A proline on a loop, just ahead of the chain's only cysteine, marked the site addressed on this thioredoxin domain-containing protein from Rhizopus. The binder was a helical miniprotein of 85 residues. All structures and binding effects described here were computed rather than measured, and they could be mistaken.

Target sequence: MGRLYFEIMGVLDNDQLQRFVKDERKLALYFTAPGCGLSAAIRSTIYRLSQEYKDIHFLEVDIEYFSDVLDEYGVRTTPTVVFFQDGERLNAIVGPNPYRIYAENIDTIFI

Starting binder: MTVEEVVDRIIKVAKKYGAENVDELKQKMINAIENAFKKGASEKDILRVIDDELFIFNEGIKDFDDAVNFGRESEKVLKEFLASQ

The predicted pose of the binder on its target:
């Protein structure tokens, strides 16, 4: 029962992010911002999802680092999780939600 | 507001929302924030340090609505702290 660790920490450039979106079979982008208390409230939930759905690659995206993320991904607030399959945006869950909401979405949207 | 004062306020908020085992985290959080300031960290980097510590407090809160309320109130405390710097 150790501490939870971030799955993907750090700074991705836009080219790397675009390659993840294009190349990953199943991808979940977790959009956060520094000092966003609502993002902190679901971080353990996102980590738990990443451990239970190992066929989905979870990537944390800091919106303060990406100057055009709002336009490119349609993200207006944090936390927001956006789901992709084979380069196609499937949907997004806006705001903090309990684990079951994310899990039900995952179970429904991926083929 | 001092680093110790902001950490004390965050601990009070965490306890309000049912966080357990948070008193033992006080000095670690103070040290992390003070070390970031000593390194000349930007405001964003200070917030990232604090976010990592808030994550730990949030693990001690079992109720989802309480965890969200902790997040909301702790963010307000942080904004007051940064404005005082």
């Amino acid at each position: 029962m150790g501490r939870l660790y971030f799955e993907i920490m750090g700074v991705l450039d836009n080219d790397q992010l675009q390659r993840f979106v294009k190349d990953e079979r199943k991808l979940a982008l977790y959009f956060t911002a520094p000092g966003c208390g609502l993002s902190a409230a679901i971080r353990s939930t996102i980590y738990r999802l990443s451990q239970e759905y190992k066929d989905i690659h979870f990537l944390e995206v800091d919106i303060e680092y990406f100057s055009d993320v709002l336009d490119e991904y349609g993200v207006r607030t944090t936390p927001t999780v956006v789901f992709f399959q084979d380069g196609e945006r499937l949907n997004a869950i806006v705001g903090p939600n309990p684990y079951r909401i994310y899990a039900e979405n995952i179970d429904t949207i991926f083929i | 507001m001092t680093v110790e004062e902001v950490v004390d306020r965050i601990i009070k908020v965490a306890k309000k929302y049912g966080a357990e085992n948070v008193d033992e985290l006080k000095q670690k959080m103070i040290n992390a924030i003070e070390n970031a300031f000593k390194k000349g960290a930007s405001e964003k980097d200070i917030l990232r340090v604090i976010d990592d510590e808030l994550f730990i407090f949030n693990e001690g809160i079992k109720d989802f609505d309480d965890a969200v309320n902790f997040g909301r109130e702790s963010e307000k405390v942080l904004k007051e702290f940064l404005a005082s710097q």

That proline, the target's Pro34, led through Gly35 and Cys36 into a helix beginning at Gly37. The target's Asp62 and Glu64 supplied an acidic patch, and its loop from Pro96 to Pro98 formed another part of the site. The binder met these surfaces with its third and fourth helices. Each step altered the current lead, initially the starting binder, and was judged against it.

## Step 1: Asp51→Ala

The binder bearing Asp51→Ala was predicted to underperform the current lead. On the binder's third helix, Asp51 had rested against the target's Pro34 and hydrogen-bonded to the backbone of Gly35. An alanine methyl group cannot make that bond, which may explain why the variant found no reliable placement.

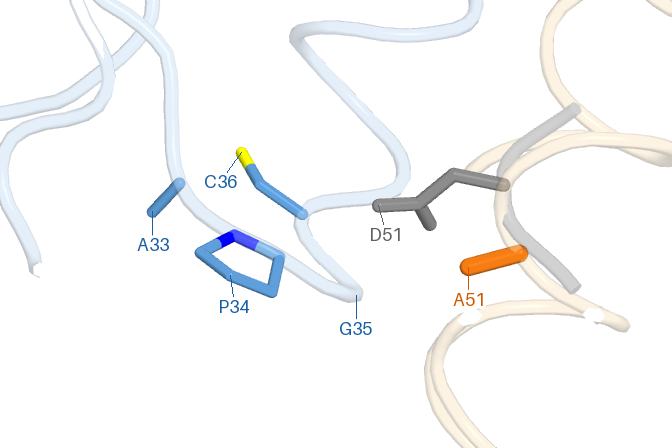
Asp51→Ala laid onto the earlier pose near the target's Pro34 and Gly35, with the old side chain gray, the new one orange and target residues blue. Throughout, dashed lines are the polar contacts of just the one model drawn; the discussion ignores those that don't recur across predictions.

## Step 2: Asn35→Glu

Asn35→Glu gave a binder probably indistinguishable from the current lead in predicted affinity. Neither side chain at this position on the second helix kept in contact with the target, so the added charge apparently had little to act on. The asparagine stayed.

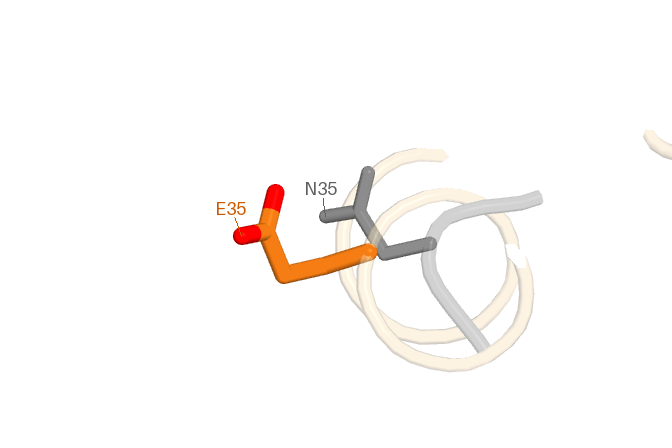
Asn35→Glu, with no target residue close enough to be drawn.

## Step 3: Gly71→Lys

Gly71→Lys was likely a setback for predicted binding. The glycine, on the fourth helix, had only grazed the target's Gly37, and with lysine the complex could not be modelled with confidence. Two facing glycines let backbones approach closely, and a long, charged side chain plausibly obstructed that approach.

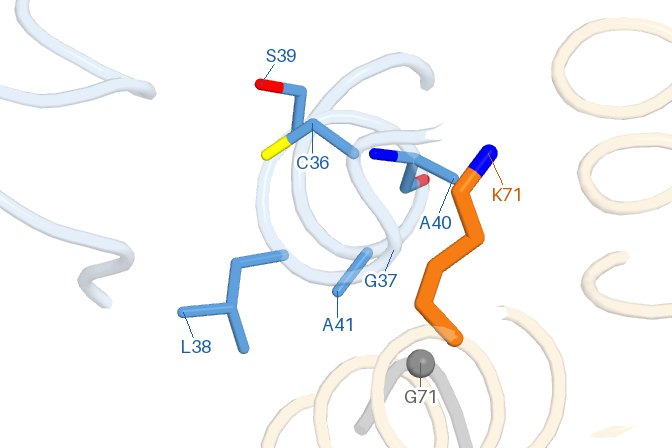
Gly71→Lys laid onto the earlier pose, near the target's Gly37 and Leu38.

## Step 4: Asp51→Glu

With Asp51→Glu, the binder's modelled hold on the target became looser. Glutamate kept the charge but extended it by one methylene group, and no dependable pose emerged. Charge alone therefore seemed insufficient: the bond to the target's Gly35 backbone probably depended on aspartate's shorter reach.

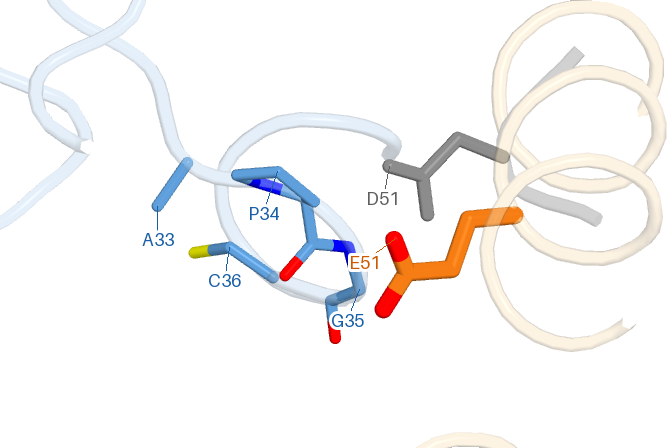
Asp51→Glu laid onto the earlier pose, beside the target's Pro34 and Gly35.

## Step 5: Lys44→Leu

Predicted binding went down with Lys44→Leu. The binder's Lys44, on the third helix, had formed a salt bridge with the target's Glu64, whereas the leucine variant's placement was uncertain. A hydrocarbon side chain offers a carboxylate no polar partner, a likely reason for the loss.

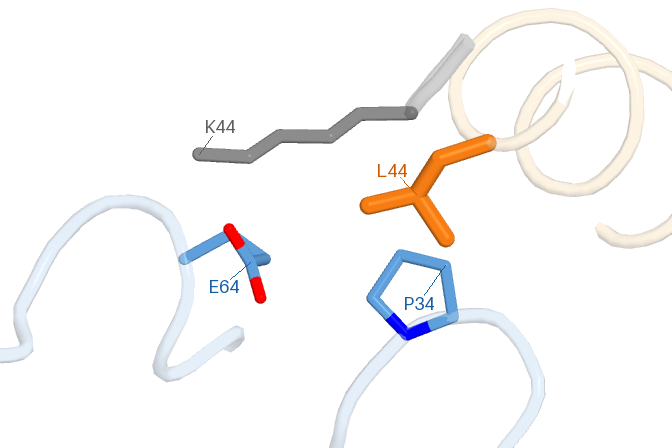
Lys44→Leu near the target's Pro34 and Glu64.

## Step 6: Lys44→Arg

The binder carrying Lys44→Arg performed much like the current lead in the predictions. Arginine moved the salt bridge from the target's Glu64 to Asp62, lay against Glu64 and Tyr65, and hydrogen-bonded to Tyr65. One polar arrangement seemed as serviceable as the other, and lysine was retained.

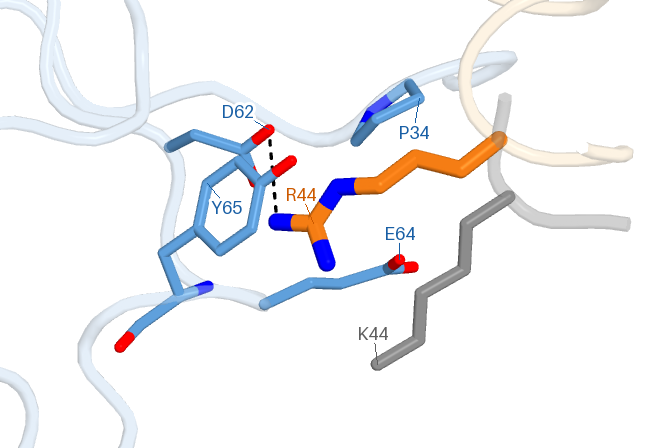
Lys44→Arg among the target's Asp62, Glu64 and Tyr65.

## Step 7: Asp51→Gln

Asp51→Gln was expected to bind more loosely than the current lead. Glutamine can form hydrogen bonds, yet no trustworthy pose emerged to replace aspartate's contacts with the target's Pro34 and Gly35. Together with alanine and glutamate, it suggested that this loop called for a short side chain able to accept a backbone hydrogen bond.

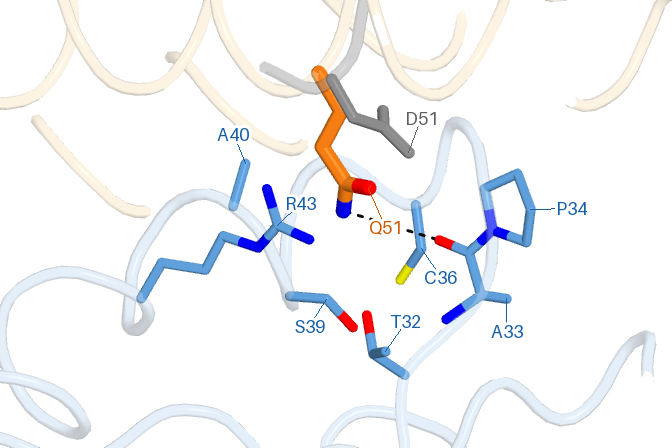
Asp51→Gln near the target's Pro34, Cys36 and Ser39.

## Step 8: Ile56→Val

Ile56→Val likely made no difference to computed binding. Although it lay on the third helix, this position made no lasting contact with the target as either residue. Trimming one carbon apparently went unnoticed at the interface, and isoleucine remained.

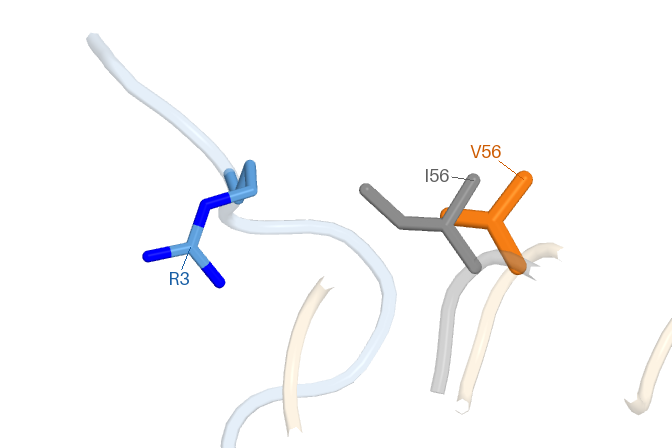
Ile56→Val with the target's Arg3.

## Step 9: Arg72→Leu

Arg72→Leu tightened the binder's predicted hold. On the fourth helix, arginine had found no steady partner, but leucine settled against the target's Leu38. Elsewhere, the binder's Phe55 gained contact with the target's Tyr47, while Asp51 ceased to lie against Pro34. Pairing two leucines shelters nonpolar surface from water, the probable source of the gain. This variant became the current lead.

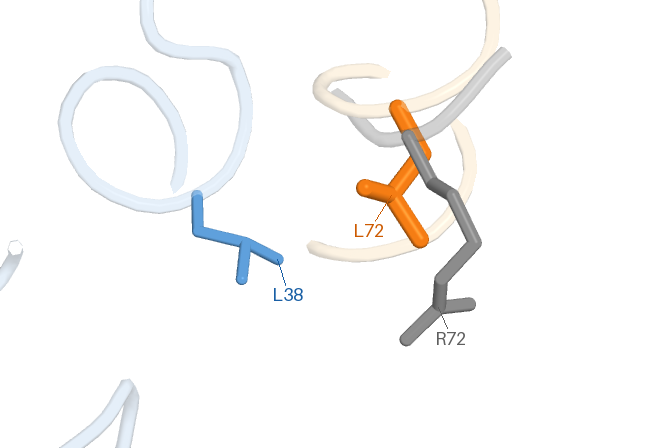
Arg72→Leu beside the target's Leu38.

## Step 10: Leu78→Thr

Computed binding went up with Leu78→Thr. Neither the leucine nor the smaller, more polar threonine engaged the target consistently from this spot on the fourth helix, so the contacts did not explain the result. The replacement was carried forward.

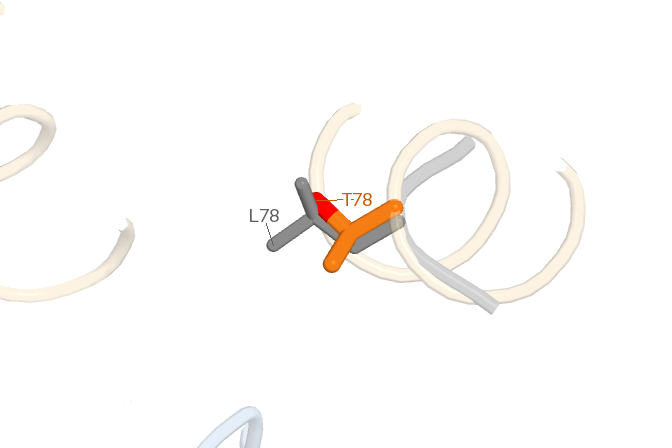
Leu78→Thr, with no target residue near enough to appear.

## Step 11: Asp52→Ile

The binder bearing Asp52→Ile fell short of the current lead in predicted binding. The aspartate, on the third helix, had just brushed the target's Arg43, while isoleucine leaned on the target's Tyr5. That new contact may not have made up for removing a negative charge near an arginine.

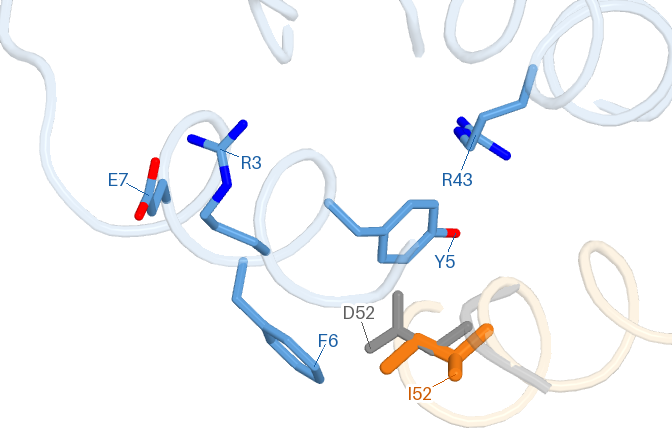
Asp52→Ile near the target's Tyr5 and Arg43.

## Step 12: Lys28→Leu and Leu47→Met

Together, Lys28→Leu and Leu47→Met probably bound more loosely than the current lead in the model. Position 28, on the second helix, had no sustained target contact before or after. On the third helix, Leu47 had covered the target's Pro34 and Gly35, whereas methionine kept only Pro34. Poorer coverage of the loop was a plausible cause, but neither replacement was tested alone.

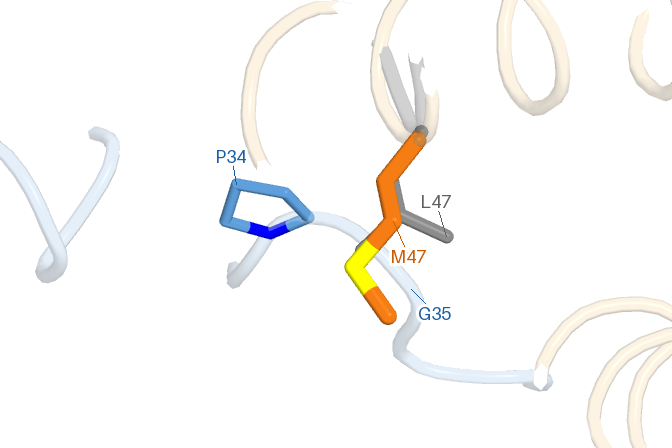
Leu47→Met beside the target's Pro34 and Gly35.

## Step 13: Leu72→Ala

Leu72→Ala was likely a severe setback for predicted affinity. Alanine gave up the contact with the target's Leu38 and merely skimmed Gly37. The binder's Arg48 also lost its packing against Pro34, and its Phe55 lost Tyr47. Since leucine had surpassed both arginine and alanine, the position seemed to need nonpolar bulk sufficient to reach Leu38.

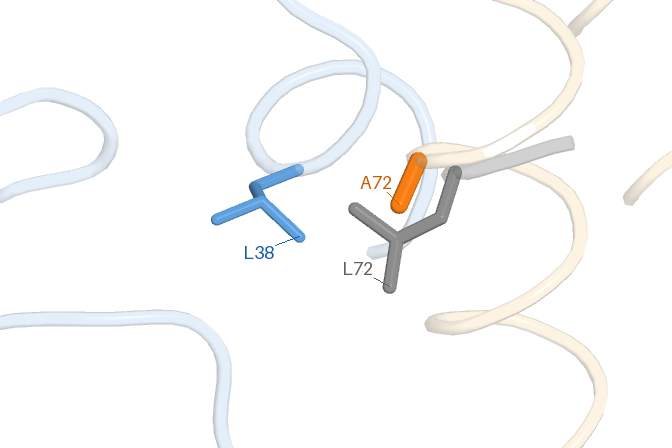
Leu72→Ala opposite the target's Leu38.

## Step 14: Val68→Trp

Val68→Trp left the modelled hold far looser. Valine, on the fourth helix, had lightly touched the target's Leu38 and Ala41. Tryptophan pressed against both, along with Ile42, Pro96, Asn97 and Pro98, and the binder shifted.

In the new pose, the binder's Asp51 hydrogen-bonded to the target's Ser39, and its Asn58 gained contact with the target's Ser44 and a backbone hydrogen bond to the target's Arg48. However, the binder's Phe64 lost the entire Pro96 to Pro98 loop. The indole apparently made room for itself at the cost of a better overall fit.

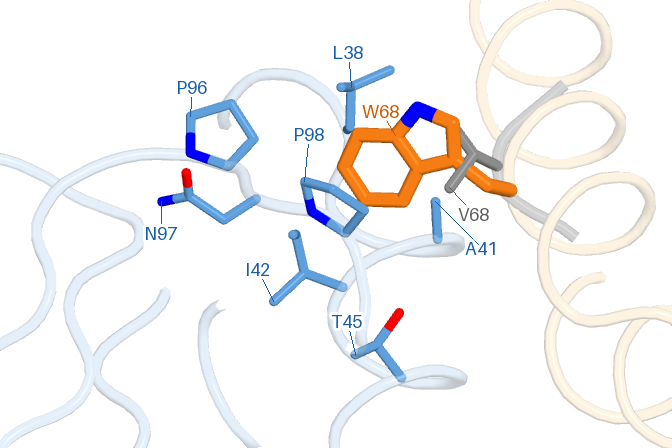
Val68→Trp with the old binder laid onto the new pose, among the target's Leu38, Ala41, Ile42 and Pro96 to Pro98.

## Step 15: Asp52→Leu

Predicted binding fell with Asp52→Leu. Aspartate's slight contact with the target's Arg43 disappeared, and leucine established none of its own. Both nonpolar replacements here had now lost ground, suggesting that the carboxylate mattered more than its faint contact implied, perhaps through longer-range attraction.

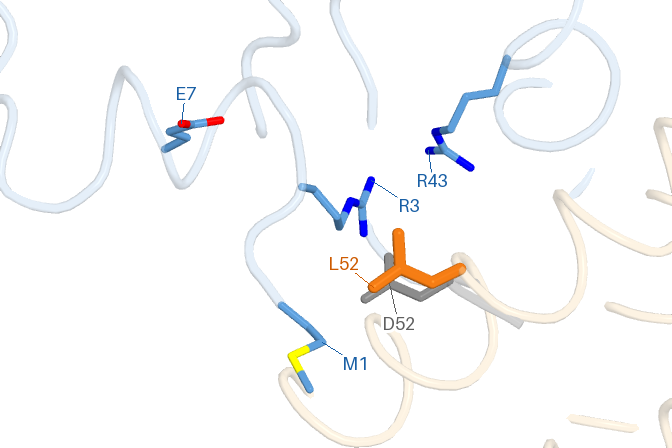
Asp52→Leu near the target's Arg3, Glu7 and Arg43.

## Step 16: Lys44→Gln and Glu59→Ala

The binder bearing Lys44→Gln and Glu59→Ala was predicted to outperform the current lead. By this stage its Lys44 lay against the target's Pro34 and Glu64 without a salt bridge. Glutamine both packed against Glu64 and hydrogen-bonded to it. Further along the third helix, Glu59 had grazed the target's Ser44 and Tyr47, and alanine grazed only Ser44.

The gain could have come from the new hydrogen bond, from shedding an unpaired charge at position 59, or from both. The pair was kept, with no way to divide the credit.

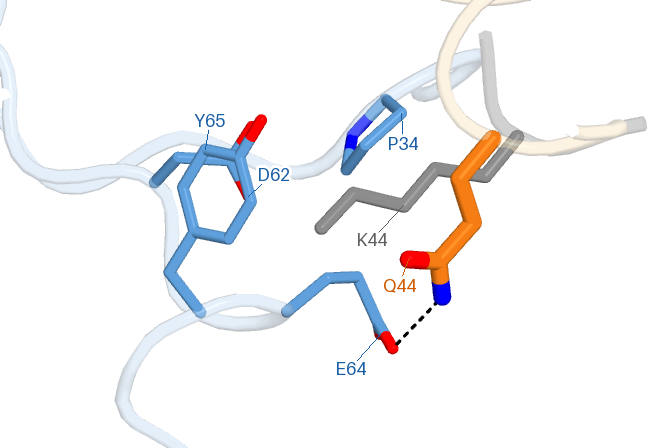
Lys44→Gln near the target's Pro34, Glu64 and Tyr65.

## Step 17: Val68→Arg

Val68→Arg was expected to bind far more loosely than the current lead. Valine now rested on the target's Pro96, and with arginine the binder had no convincing placement. As with tryptophan, a large side chain seemed too much for this mostly nonpolar recess, and burying a charge may have added to the cost.

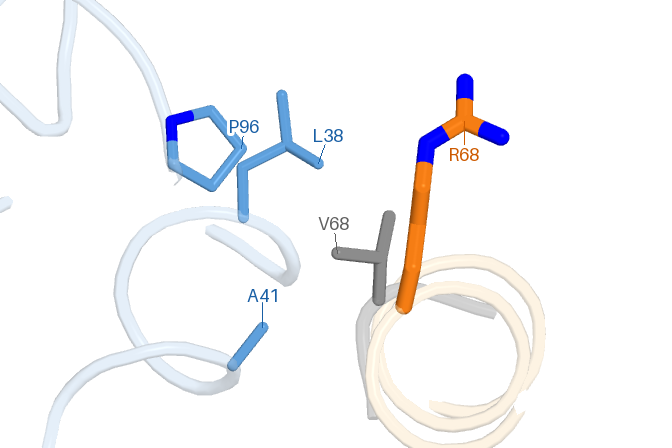
Val68→Arg laid onto the earlier pose, near the target's Leu38, Ala41 and Pro96.

## Step 18: Asn58→Glu

Asn58→Glu was likely a major setback in computed binding. The asparagine, on the third helix, had sat against the target's Ala41, while the glutamate variant could not be placed with any assurance. A longer, charged side chain presumably suited this uncharged patch of helix poorly.

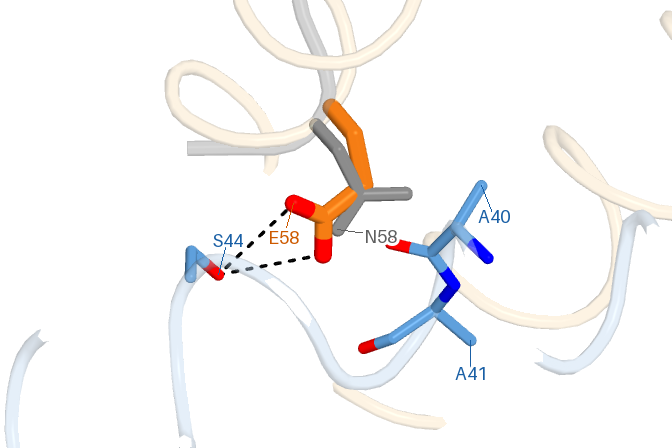
Asn58→Glu laid out near the target's Ala40, Ala41 and Ser44.

## Step 19: Ala59→Met

With Ala59→Met, the predicted hold became tighter. Alanine had scarcely reached the target's Ser44, whereas methionine lay against it. The flexible, uncharged side chain probably filled space that alanine had left open, and the replacement was kept.

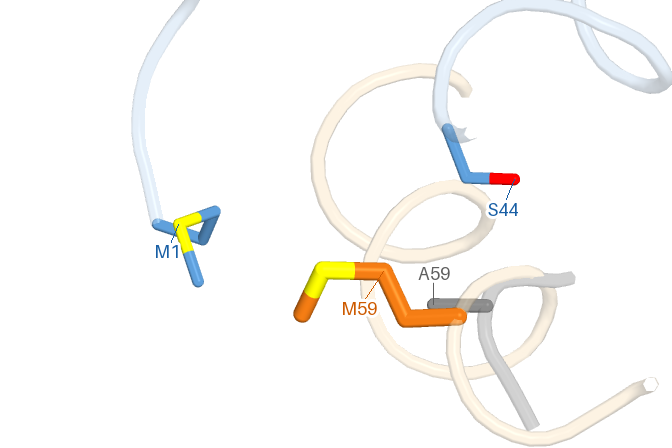
Ala59→Met with the target's Met1 and Ser44.

## The resulting binder

The lead after that step was the best design overall. It differed from the start by Lys44→Gln, Glu59→Met (by way of alanine), Arg72→Leu and Leu78→Thr. Its predicted binding was far better, and its interface was modelled with confidence.

Final binder: MTVEEVVDRIIKVAKKYGAENVDELKQKMINAIENAFKKGASEQDILRVIDDELFIFNMGIKDFDDAVNFGLESEKVTKEFLASQ

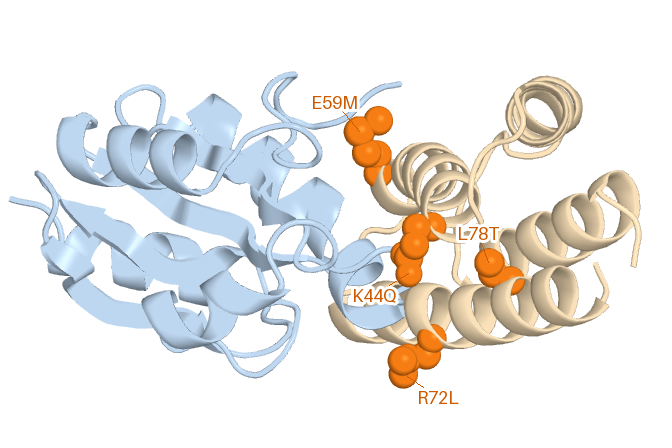
The whole final complex, with the target pale blue, the binder pale orange and side chains that differ from the start shown as orange spheres.

## What the target asked of a binder

At the target's Pro34 and Gly35, the predictions favored a short acceptor, the binder's Asp51, bonded to the loop backbone, with Leu47 packed alongside. They favored polar partners for the target's charges: the binder's Gln44 against Glu64, its Arg48 in a salt bridge with Asp62, and its Asp52 in a salt bridge with Arg43.

Along the target's helix, they favored nonpolar bulk from the binder's Leu72 against Leu38 and Met59 against Ser44. The binder's compact, neutral Asn58 lay on Ala41 and hydrogen-bonded to the Ala40 backbone. Other binder residues completed the modelled interface but, like Arg48, were never varied: Phe55 over Arg43, Ser44 and Tyr47, Phe64 on the Pro96 to Pro98 loop, and Glu75 bonded to the Gly37 backbone. Thr78 was favored for reasons the contacts left unexplained.

The predictions disfavored large side chains in place of the binder's Val68 or Gly71, glutamate at 58, alanine at 72, aliphatic residues at 44 or 52, and every replacement tried for Asp51. Added contact appeared to help only where it left the rest of the fit intact.